# Tuning an antibody against a RelE/ParE family toxin

The target is a RelE/ParE family toxin from a type II toxin-antitoxin system in Acidobacteriota, possibly just one domain of the full protein. Our binder is an antibody Fv, made of heavy-chain and light-chain variable domains.

Target sequence: MKQIRFDPNVPAEVRSIGQQTALQILTALHRYAETGVGSVKPLSGEFEGLLRLRVGNYRVLFDETEDTITVHRVLDRKDAYR

Starting design: VH: QVQLQESGPGLVAPSQSLSITCTVSGFSLKSYAVNWVRQPPGKGLEWLGMIARSGKTYYNSALKSRLSISKDNSKSQVFLKMNSLHTDDTARYYCARMDLGAFDYWGQGTTLTVSS VL: DIVLTQSPASLSASVGETVTITCRASGNIYDNLAWYQQKQGKSPQLLVYSADRLGDGVPSRFSGSGSGTQYSLKINSLQPEDFGSYYCQHSSDSSITFGGGTKLEIK

The predicted pose of the binder on its target:
């Protein structure tokens, strides 16, 4: 399984989400890190080089190396890419 | 170059067991999950199961009592075992690599015929 | 578990025509849908992932679209090499499912 690292702002973003939804997001991220399963798209423009994992109404913005996933943001659909 | 290649017995009698090997190259089994998919003659694709980067396995619920998937990371091999074969198990068997939620590379497949 | 329903099951078209194949999911799959092409006697090949992203090396005459429960693959200006079977696929951590397939034949 790839290591999952969070940028400093991400724990606070996750804590601001309702507990059940945050668990769904973290579970989906772990499963992607384990299996590659998920709705993942490359991003462009200001987020070039990042990937987006969709979990319901939320987007997990991350980059990925062979052994590490680094999460930069966890955003509601309404606030994504701001 | 990413490649996957299946090898198996070709012909097996009913009630016996199947063992198929997927040999991969150009990537590490520690870095990618590998899936098994079969296709009966003239029919569509059916997912059988997956082995994750860690070695955790996931199975098609309709078949899971008869399936076992394992791997050897050092030999770059993934193994499919299926017990209690029926003639309905006659198919071409593929292994495929998972990346970005999809199967980006497939083996050529190996044909299994289950016949008396 | 998600069920994928492809339509049509078969389709005849001429070189140069534009065709659309559809895939309907039994529930919202949040763009987690891929399309594959399988030429006769060959392995499937990835065309589209995440509903609308082309795989590497896939010609731009292929495009995916859709959201929620309804997804489509469009092939503009059919070429001779495009005839074969097409499958949609959804993946989750507990099951991976394929549509029933669409056979595209030369008219």
């Amino acid at each position: 399984m790839k290591q999952i690292r969070f940028d400093p702002n991400v724990p606070a973003e996750v804590r601001s989400i309702g507990q059940q939804t945050a668990l769904q997001i973290l579970t989906a991220l772990h499963r992607y890190a384990e299996t590659g399963v998920g709705s993942v798209k490359p991003l462009s423009g200001e987020f070039e080089g990042l990937l987006r994992l969709r979990v319901g109404n939320y987007r997990v913005l991350f980059d990925e190396t062979e052994d590490t996933i680094t999460v930069h943001r966890v955003l509601d659909r309404k606030d994504a890419y701001r | 170059q990413v490649q996957l290649q299946e090898s198996g017995p070709g012909l097996v009698a009913p009630s016996q067991s199947l063992s198929i090997t997927c040999t991969v190259s150009g990537f590490s089994l520690k870095s990618y999950a590998v899936n098994w998919v079969r296709q009966p003659p003239g029919k569509g694709l059916e997912w059988l199961g997956m082995i994750a980067r860690s070695g955790k396995t996931y199975y098609n619920s309709a078949l899971k009592s008869r399936l076992s998937i394992s791997k050897d990371n050092s030999k770059s091999q993934v193994f499919l075992k299926m017990n209690s074969l029926h003639t309905d198990d006659t198919a071409r068997y593929y292994c495929a690599r998972m990346d970005l939620g999809a199967f980006d590379y497939w083996g050529q497949g190996t044909t299994l015929t289950v016949s008396s | 578990d998600i069920v994928l329903t492809q339509s049509p099951a078969s389709l005849s078209a001429s070189v140069g025509e534009t065709v659309t194949i559809t895939c309907r999911a039994s529930g919202n799959i949040y763009d987690n849908l891929a399309w594959y092409q399988q030429k006769q006697g060959k392995s499937p090949q990835l065309l589209v992932y995440s509903a609308d992203r082309l795989g590497d090396g896939v010609p731009s005459r292929f495009s995916g679209s859709g959201s929620g429960t309804q997804y489509s693959l469009k092939i503009n200006s059919l070429q001779p090499e495009d005839f074969g079977s097409y499958y949609c696929q959804h993946s989750s951590d507990s099951s991976i499912t394929f549509g029933g397939g669409t056979k595209l034949e030369i008219k």

The site centers on one stretch of the target: a helix ending in E34 and T35, a loop from G36 to S39, and a strand carrying V40, K41 and P42. Target M1, K2 and R54 lie nearby. Antibody residues are numbered sequentially along each chain.

Every structure and outcome here is computed, and none has been confirmed by experiment. Each trial modifies the running best, initially the starting design, and is compared with it.

## Trial 1: light-chain D52R

Which direction does predicted binding move with light-chain D52R?

Result: Sharply downward.

In CDR-L2, D52 forms a salt bridge with target K41. With arginine, no reliable binding pose emerges. Reversing the charge probably turns attraction into repulsion, especially with light-chain R53 already near that lysine. D52 stays.

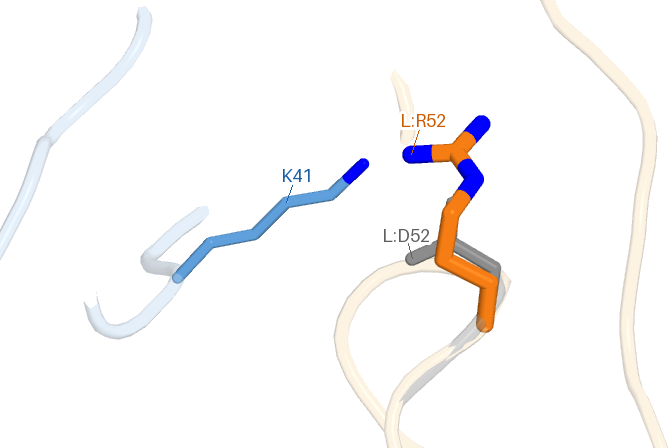
Light-chain D52R is laid onto the earlier pose beside target K41, with the old side chain gray, the new one orange and target residues blue. The close-ups each come from a single predicted structure, whose polar contacts are dashed; only those that persist from model to model count as bonds in the text.

## Trial 2: heavy-chain Y58R

Would you keep the heavy-chain Y58R variant or drop it?

Result: Drop it; predicted binding suffers badly.

Y58, in CDR-H2, rests against target T35, and the arginine variant cannot be placed with confidence. A broad aromatic ring plausibly covers the threonine in a way that a flexible, charged side chain cannot.

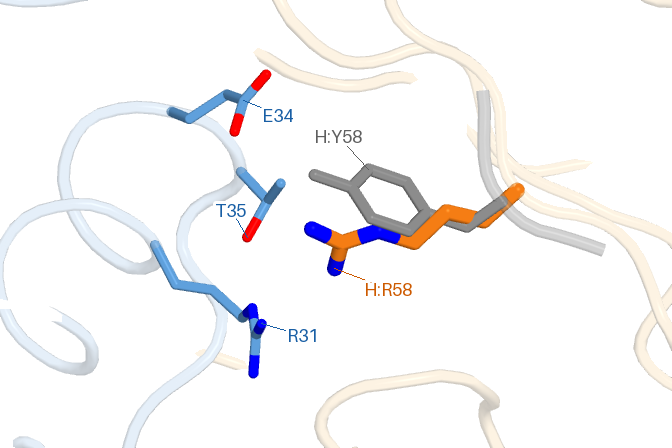
Heavy-chain Y58R is shown with target R31, E34 and T35.

## Trial 3: heavy-chain S54H

Is heavy-chain S54H beneficial, detrimental or neutral?

Result: Detrimental, with a large fall in predicted binding.

This CDR-H2 serine hydrogen-bonds to target E34. Histidine can donate hydrogen bonds too, yet the variant has no dependable pose. Its ring may be too bulky for a spot that suits a small hydroxyl. The serine remains.

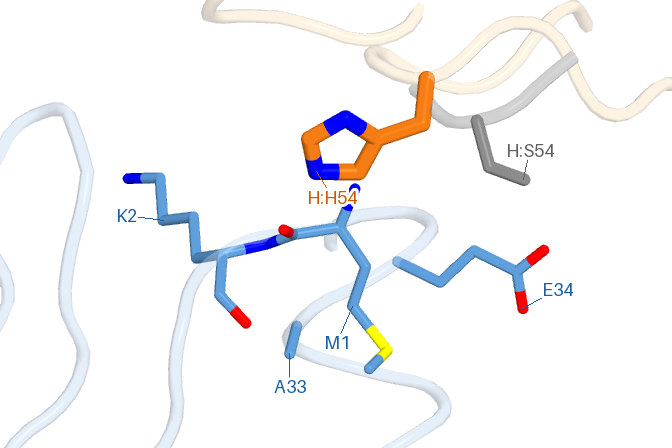
Heavy-chain S54H is shown with target M1, K2, A33 and E34.

## Trial 4: light-chain Y30D

Quick question: does light-chain Y30D improve predicted binding?

Result: No, it stays about the same.

In CDR-L1, Y30 touches target R54 and G56 while its backbone hydrogen-bonds to target S39. Aspartate retains the backbone bond and R54 contact, loses G56, and adds a salt bridge to R54. The new charge pair may merely offset the lost ring. The starting design remains the running best.

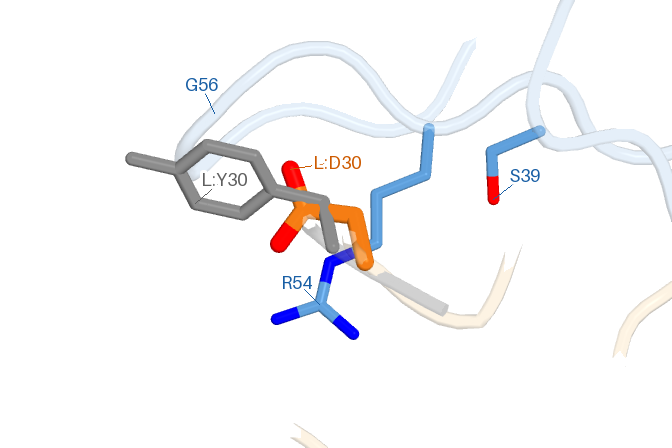
Light-chain Y30D is shown with target S39, R54 and G56.

## Trial 5: light-chain N32T and S50Q

In what direction, if any, would light-chain N32T and S50Q together move predicted binding?

Result: Upward, and both are carried forward.

In CDR-L1, N32 touches target S39, whereas threonine touches G38 as well. In CDR-L2, S50 hydrogen-bonds to the target's V40 backbone and lies against K41. The longer glutamine bonds to the backbones of both G38 and V40 and lies along S39, V40 and K41. Light-chain S91 also gains a backbone bond with target G38.

A closer fit to this loop seems to outweigh the losses, which include the salt bridge from light-chain D93 to target R31. Neither substitution is tested alone, so the credit belongs to the pair.

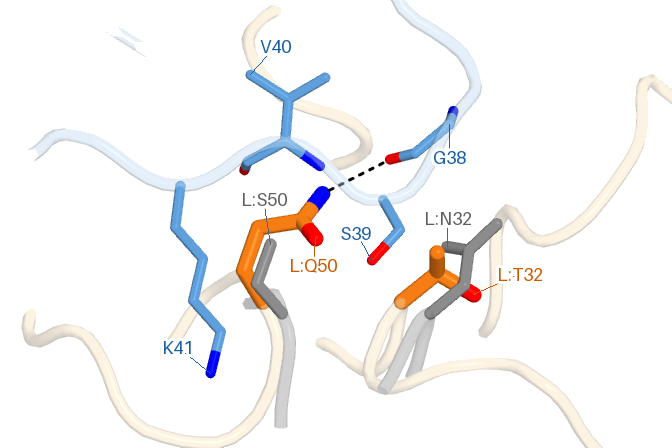
Light-chain S50Q and N32T are shown with target G38, S39, V40 and K41.

## Trial 6: heavy-chain K30R and Y58L

Would a variant with heavy-chain K30R and Y58L outcompete the running best?

Result: No, it is predicted to lose by a wide margin.

Position 30, in CDR-H1, makes no consistent target contact as lysine or arginine. Leucine at 58 loses the tyrosine's contact with target T35. Heavy-chain A33 and M50 also lose T35, although heavy-chain A52 picks it up. Disrupted packing around the threonine is a likely cause, but the two substitutions cannot be separated. Both are dropped.

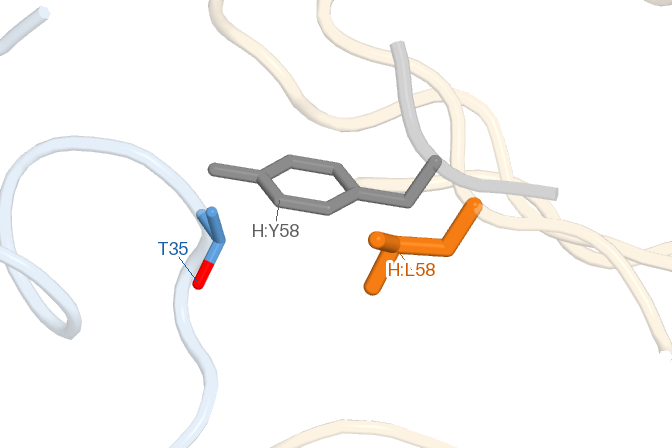
Heavy-chain Y58L is shown with target T35.

## Trial 7: heavy-chain L100D

Which way does predicted binding go with heavy-chain L100D?

Result: Steeply downward.

L100, in CDR-H3, nestles against target Y32 and V40. With aspartate, the complex has no convincing arrangement. Burying a charge against these largely nonpolar side chains is probably costly, so leucine stays.

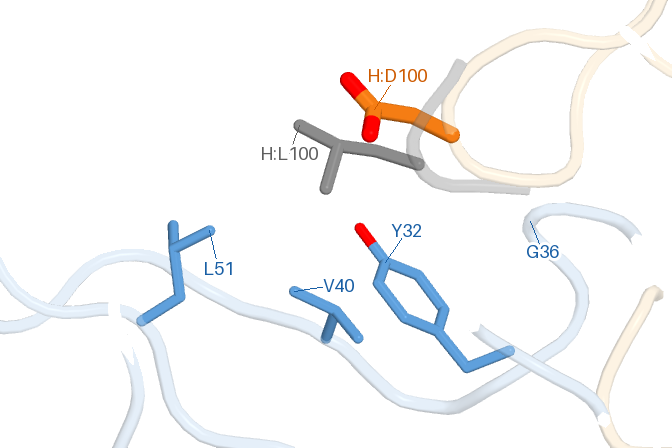
Heavy-chain L100D is shown with target Y32, G36, V40 and L51.

## Trial 8: light-chain D31Q

Should the light-chain D31Q variant be kept or dropped?

Result: Dropped; predicted binding is much weaker.

D31, in CDR-L1, forms salt bridges with target K41 and R54. Glutamine still touches and hydrogen-bonds to R54, but loses K41 entirely. A neutral amide appears to be a poor replacement for a negative charge at this basic patch.

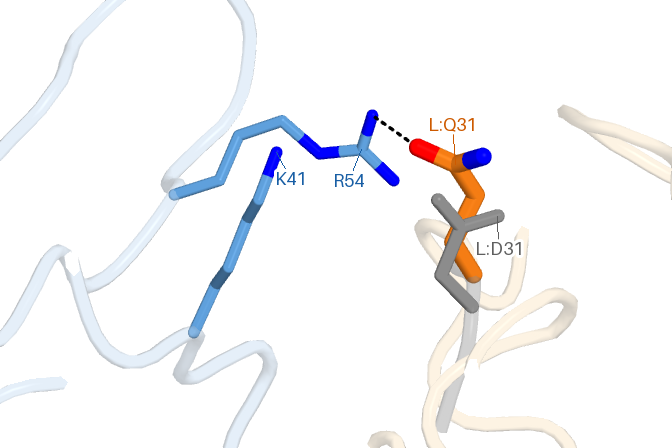
Light-chain D31Q is shown with target K41 and R54.

## Trial 9: light-chain Y30W and S91T

Which label fits light-chain Y30W with S91T: beneficial, detrimental or neutral?

Result: Detrimental; predicted binding declines.

Tryptophan preserves position 30's backbone bonds to target S39 and R54. In CDR-L3, threonine touches target V37 but loses the backbone bond that S91 makes with G38. Heavy-chain M98 also loses target G36, while heavy-chain A52 gains T35. The branched threonine may disturb the fit along the loop, though tryptophan could share the blame. Neither is kept.

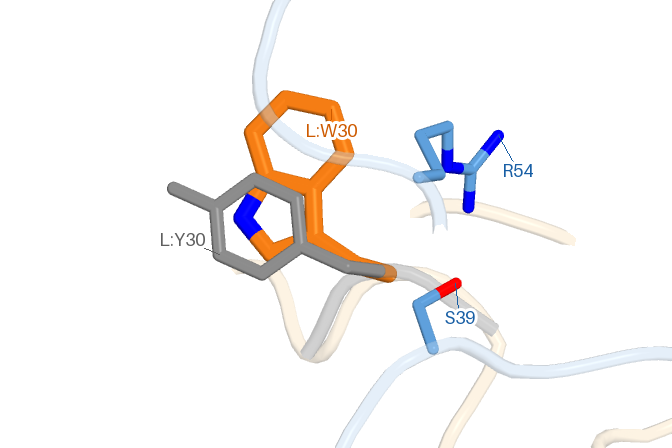
Light-chain Y30W is shown with target S39 and R54.

## Trial 10: heavy-chain R53L

Does heavy-chain R53L make the antibody bind better in the prediction?

Result: Yes, predicted binding goes up.

This CDR-H2 arginine makes a salt bridge with target E64 and hydrogen bonds to the target's Y32 and A33 backbones, but it also sits near the positive target K2. Leucine gives up those bonds, lies against target M1, K2 and E34, and retains the backbone bond with E34. Heavy-chain S54 gains a backbone bond to E34 too.

Relieving charge repulsion while adding nonpolar contact apparently outweighs the lost polar bonds. L53 joins the running best.

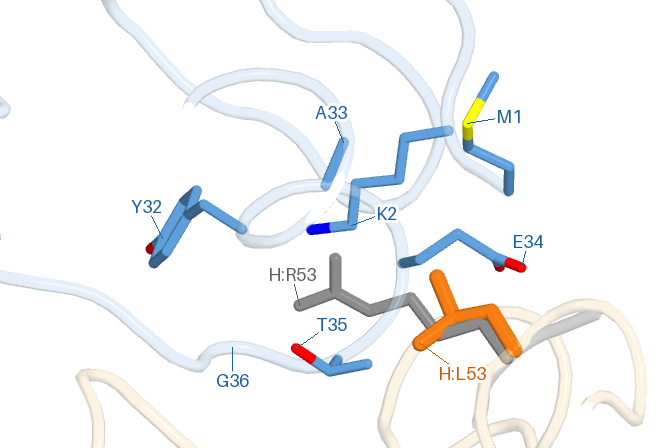
Heavy-chain R53L is shown with target M1, K2, Y32, A33 and E34.

## Trial 11: light-chain S91R

Where, if anywhere, would light-chain S91R move predicted binding?

Result: Far downward.

In the running best, S91 bonds backbone to backbone with target G38. The arginine variant adopts another pose, in which the new residue only grazes target Y81 and R82. As with threonine, the G38 bond disappears, suggesting little room for anything larger than serine. S91 stays.

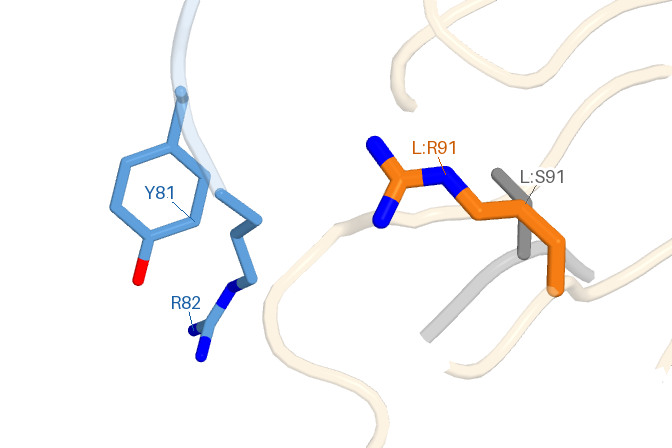
Light-chain S91R is shown with target Y81 and R82, with the old binder laid onto the new pose.

## Trial 12: heavy-chain Y58R

On this updated background, would heavy-chain Y58R outcompete the running best?

Result: No, it is expected to fall far behind.

The tyrosine's contact with target T35 gives way to a salt bridge with target E48, in a different pose. A new charge pair need not help when the interface around it rearranges. Y58 is retained.

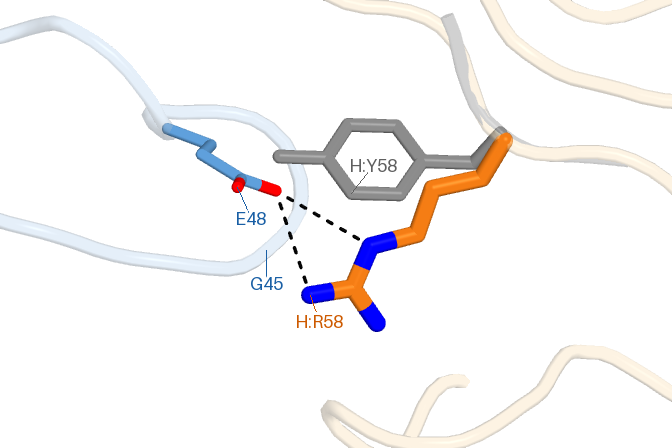
Heavy-chain Y58R is shown with target G45 and E48, with the old binder laid onto the new pose.

## Trial 13: light-chain I96K

Which direction does light-chain I96K take predicted binding?

Result: Strongly downward, so isoleucine stays.

I96, in CDR-L3, has no stable target contact, yet the lysine variant yields no trustworthy pose. The contacts do not explain this. This part of CDR-L3 often lies against the heavy chain, so a charge might unsettle the antibody itself.

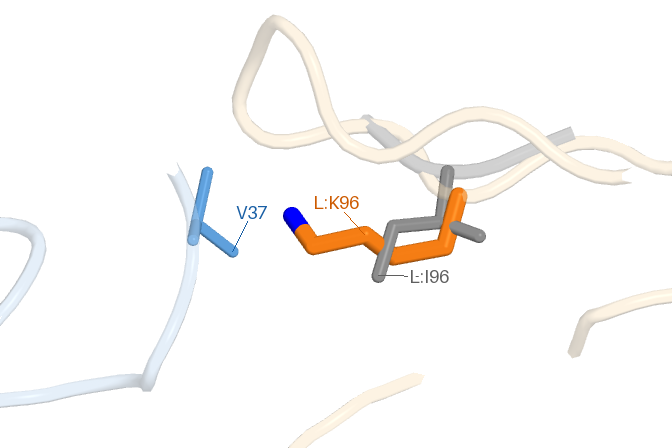
Light-chain I96K is laid onto the earlier pose beside target V37.

## Trial 14: heavy-chain S54D

Would you keep heavy-chain S54D or drop it?

Result: Drop it; predicted binding deteriorates greatly.

S54 now hydrogen-bonds to target E34 through both its side chain and backbone. Aspartate leaves the pose unresolved, plausibly because it sets one acid beside another. Taken with the histidine result, this suggests a need for a small, neutral hydrogen-bond donor.

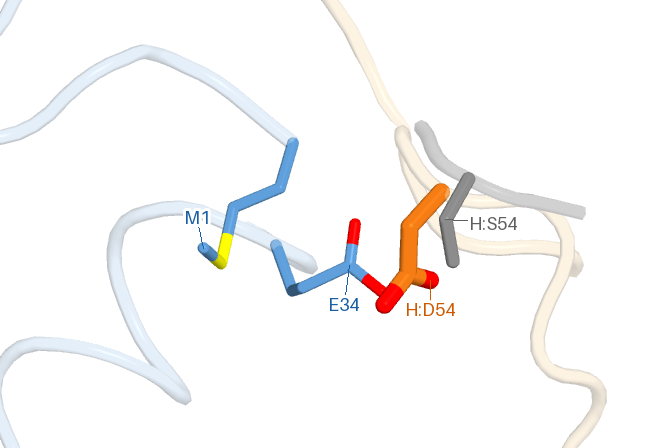
Heavy-chain S54D is laid onto the earlier pose beside target M1 and E34.

## Trial 15: heavy-chain A52G

Is heavy-chain A52G best called beneficial, detrimental or neutral?

Result: Beneficial; predicted binding improves, and glycine is kept.

In CDR-H2, A52 presses against target E34, which glycine only brushes. Meanwhile, heavy-chain L53 gains another backbone bond to E34 and heavy-chain M50 regains target V37, although light-chain Y49 loses target P42. Removing the methyl group may give the loop room or flexibility to settle against the helix end.

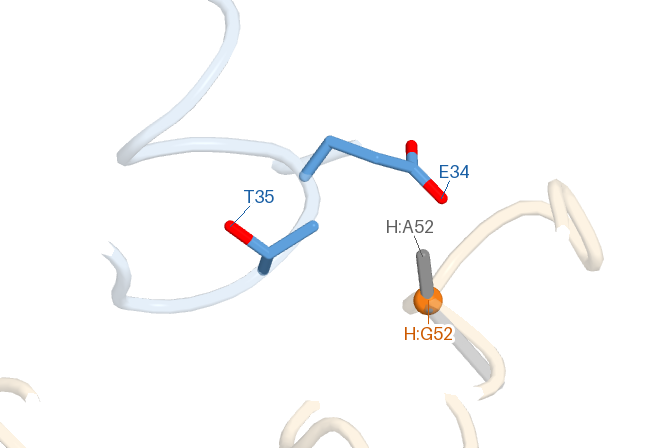
Heavy-chain A52G is shown with target E34 and T35.

## The best design

The best design carries heavy-chain A52G and R53L with light-chain N32T and S50Q. Its interface is modelled with confidence, and its predicted binding is far better than the starting design's.

Final design: VH: QVQLQESGPGLVAPSQSLSITCTVSGFSLKSYAVNWVRQPPGKGLEWLGMIGLSGKTYYNSALKSRLSISKDNSKSQVFLKMNSLHTDDTARYYCARMDLGAFDYWGQGTTLTVSS VL: DIVLTQSPASLSASVGETVTITCRASGNIYDTLAWYQQKQGKSPQLLVYQADRLGDGVPSRFSGSGSGTQYSLKINSLQPEDFGSYYCQHSSDSSITFGGGTKLEIK

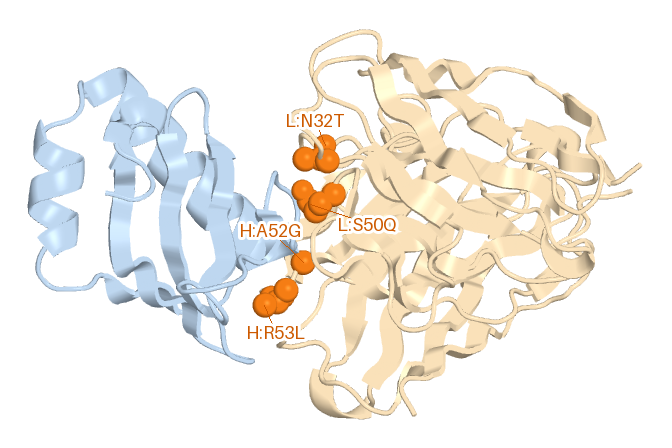
The whole final complex shows the target in pale blue, the binder in pale orange and side chains that differ from the start as orange spheres.

## What this target wants

Around target E34 and T35, the predictions favor a close-fitting CDR-H2: glycine at heavy-chain 52, nonpolar leucine at 53, a small hydroxyl at 54 and tyrosine at 58. Target Y32 and V40 suit a hydrophobic residue at heavy-chain 100.

Along the target loop, they favor hydrogen bonds to the backbone, supplied by heavy-chain G101 and light-chain S91 and Q50, the last paired with light-chain T32. Target K41 calls for acids at light-chain 31 and 52, while light-chain 30 accepts tyrosine or aspartate about equally.

The predictions argue against arginine at heavy-chain 53 or 58, bulk or negative charge at heavy-chain 54, and charge replacing heavy-chain L100 or light-chain I96. They also discourage enlarging light-chain S91 or removing either acid beside target K41.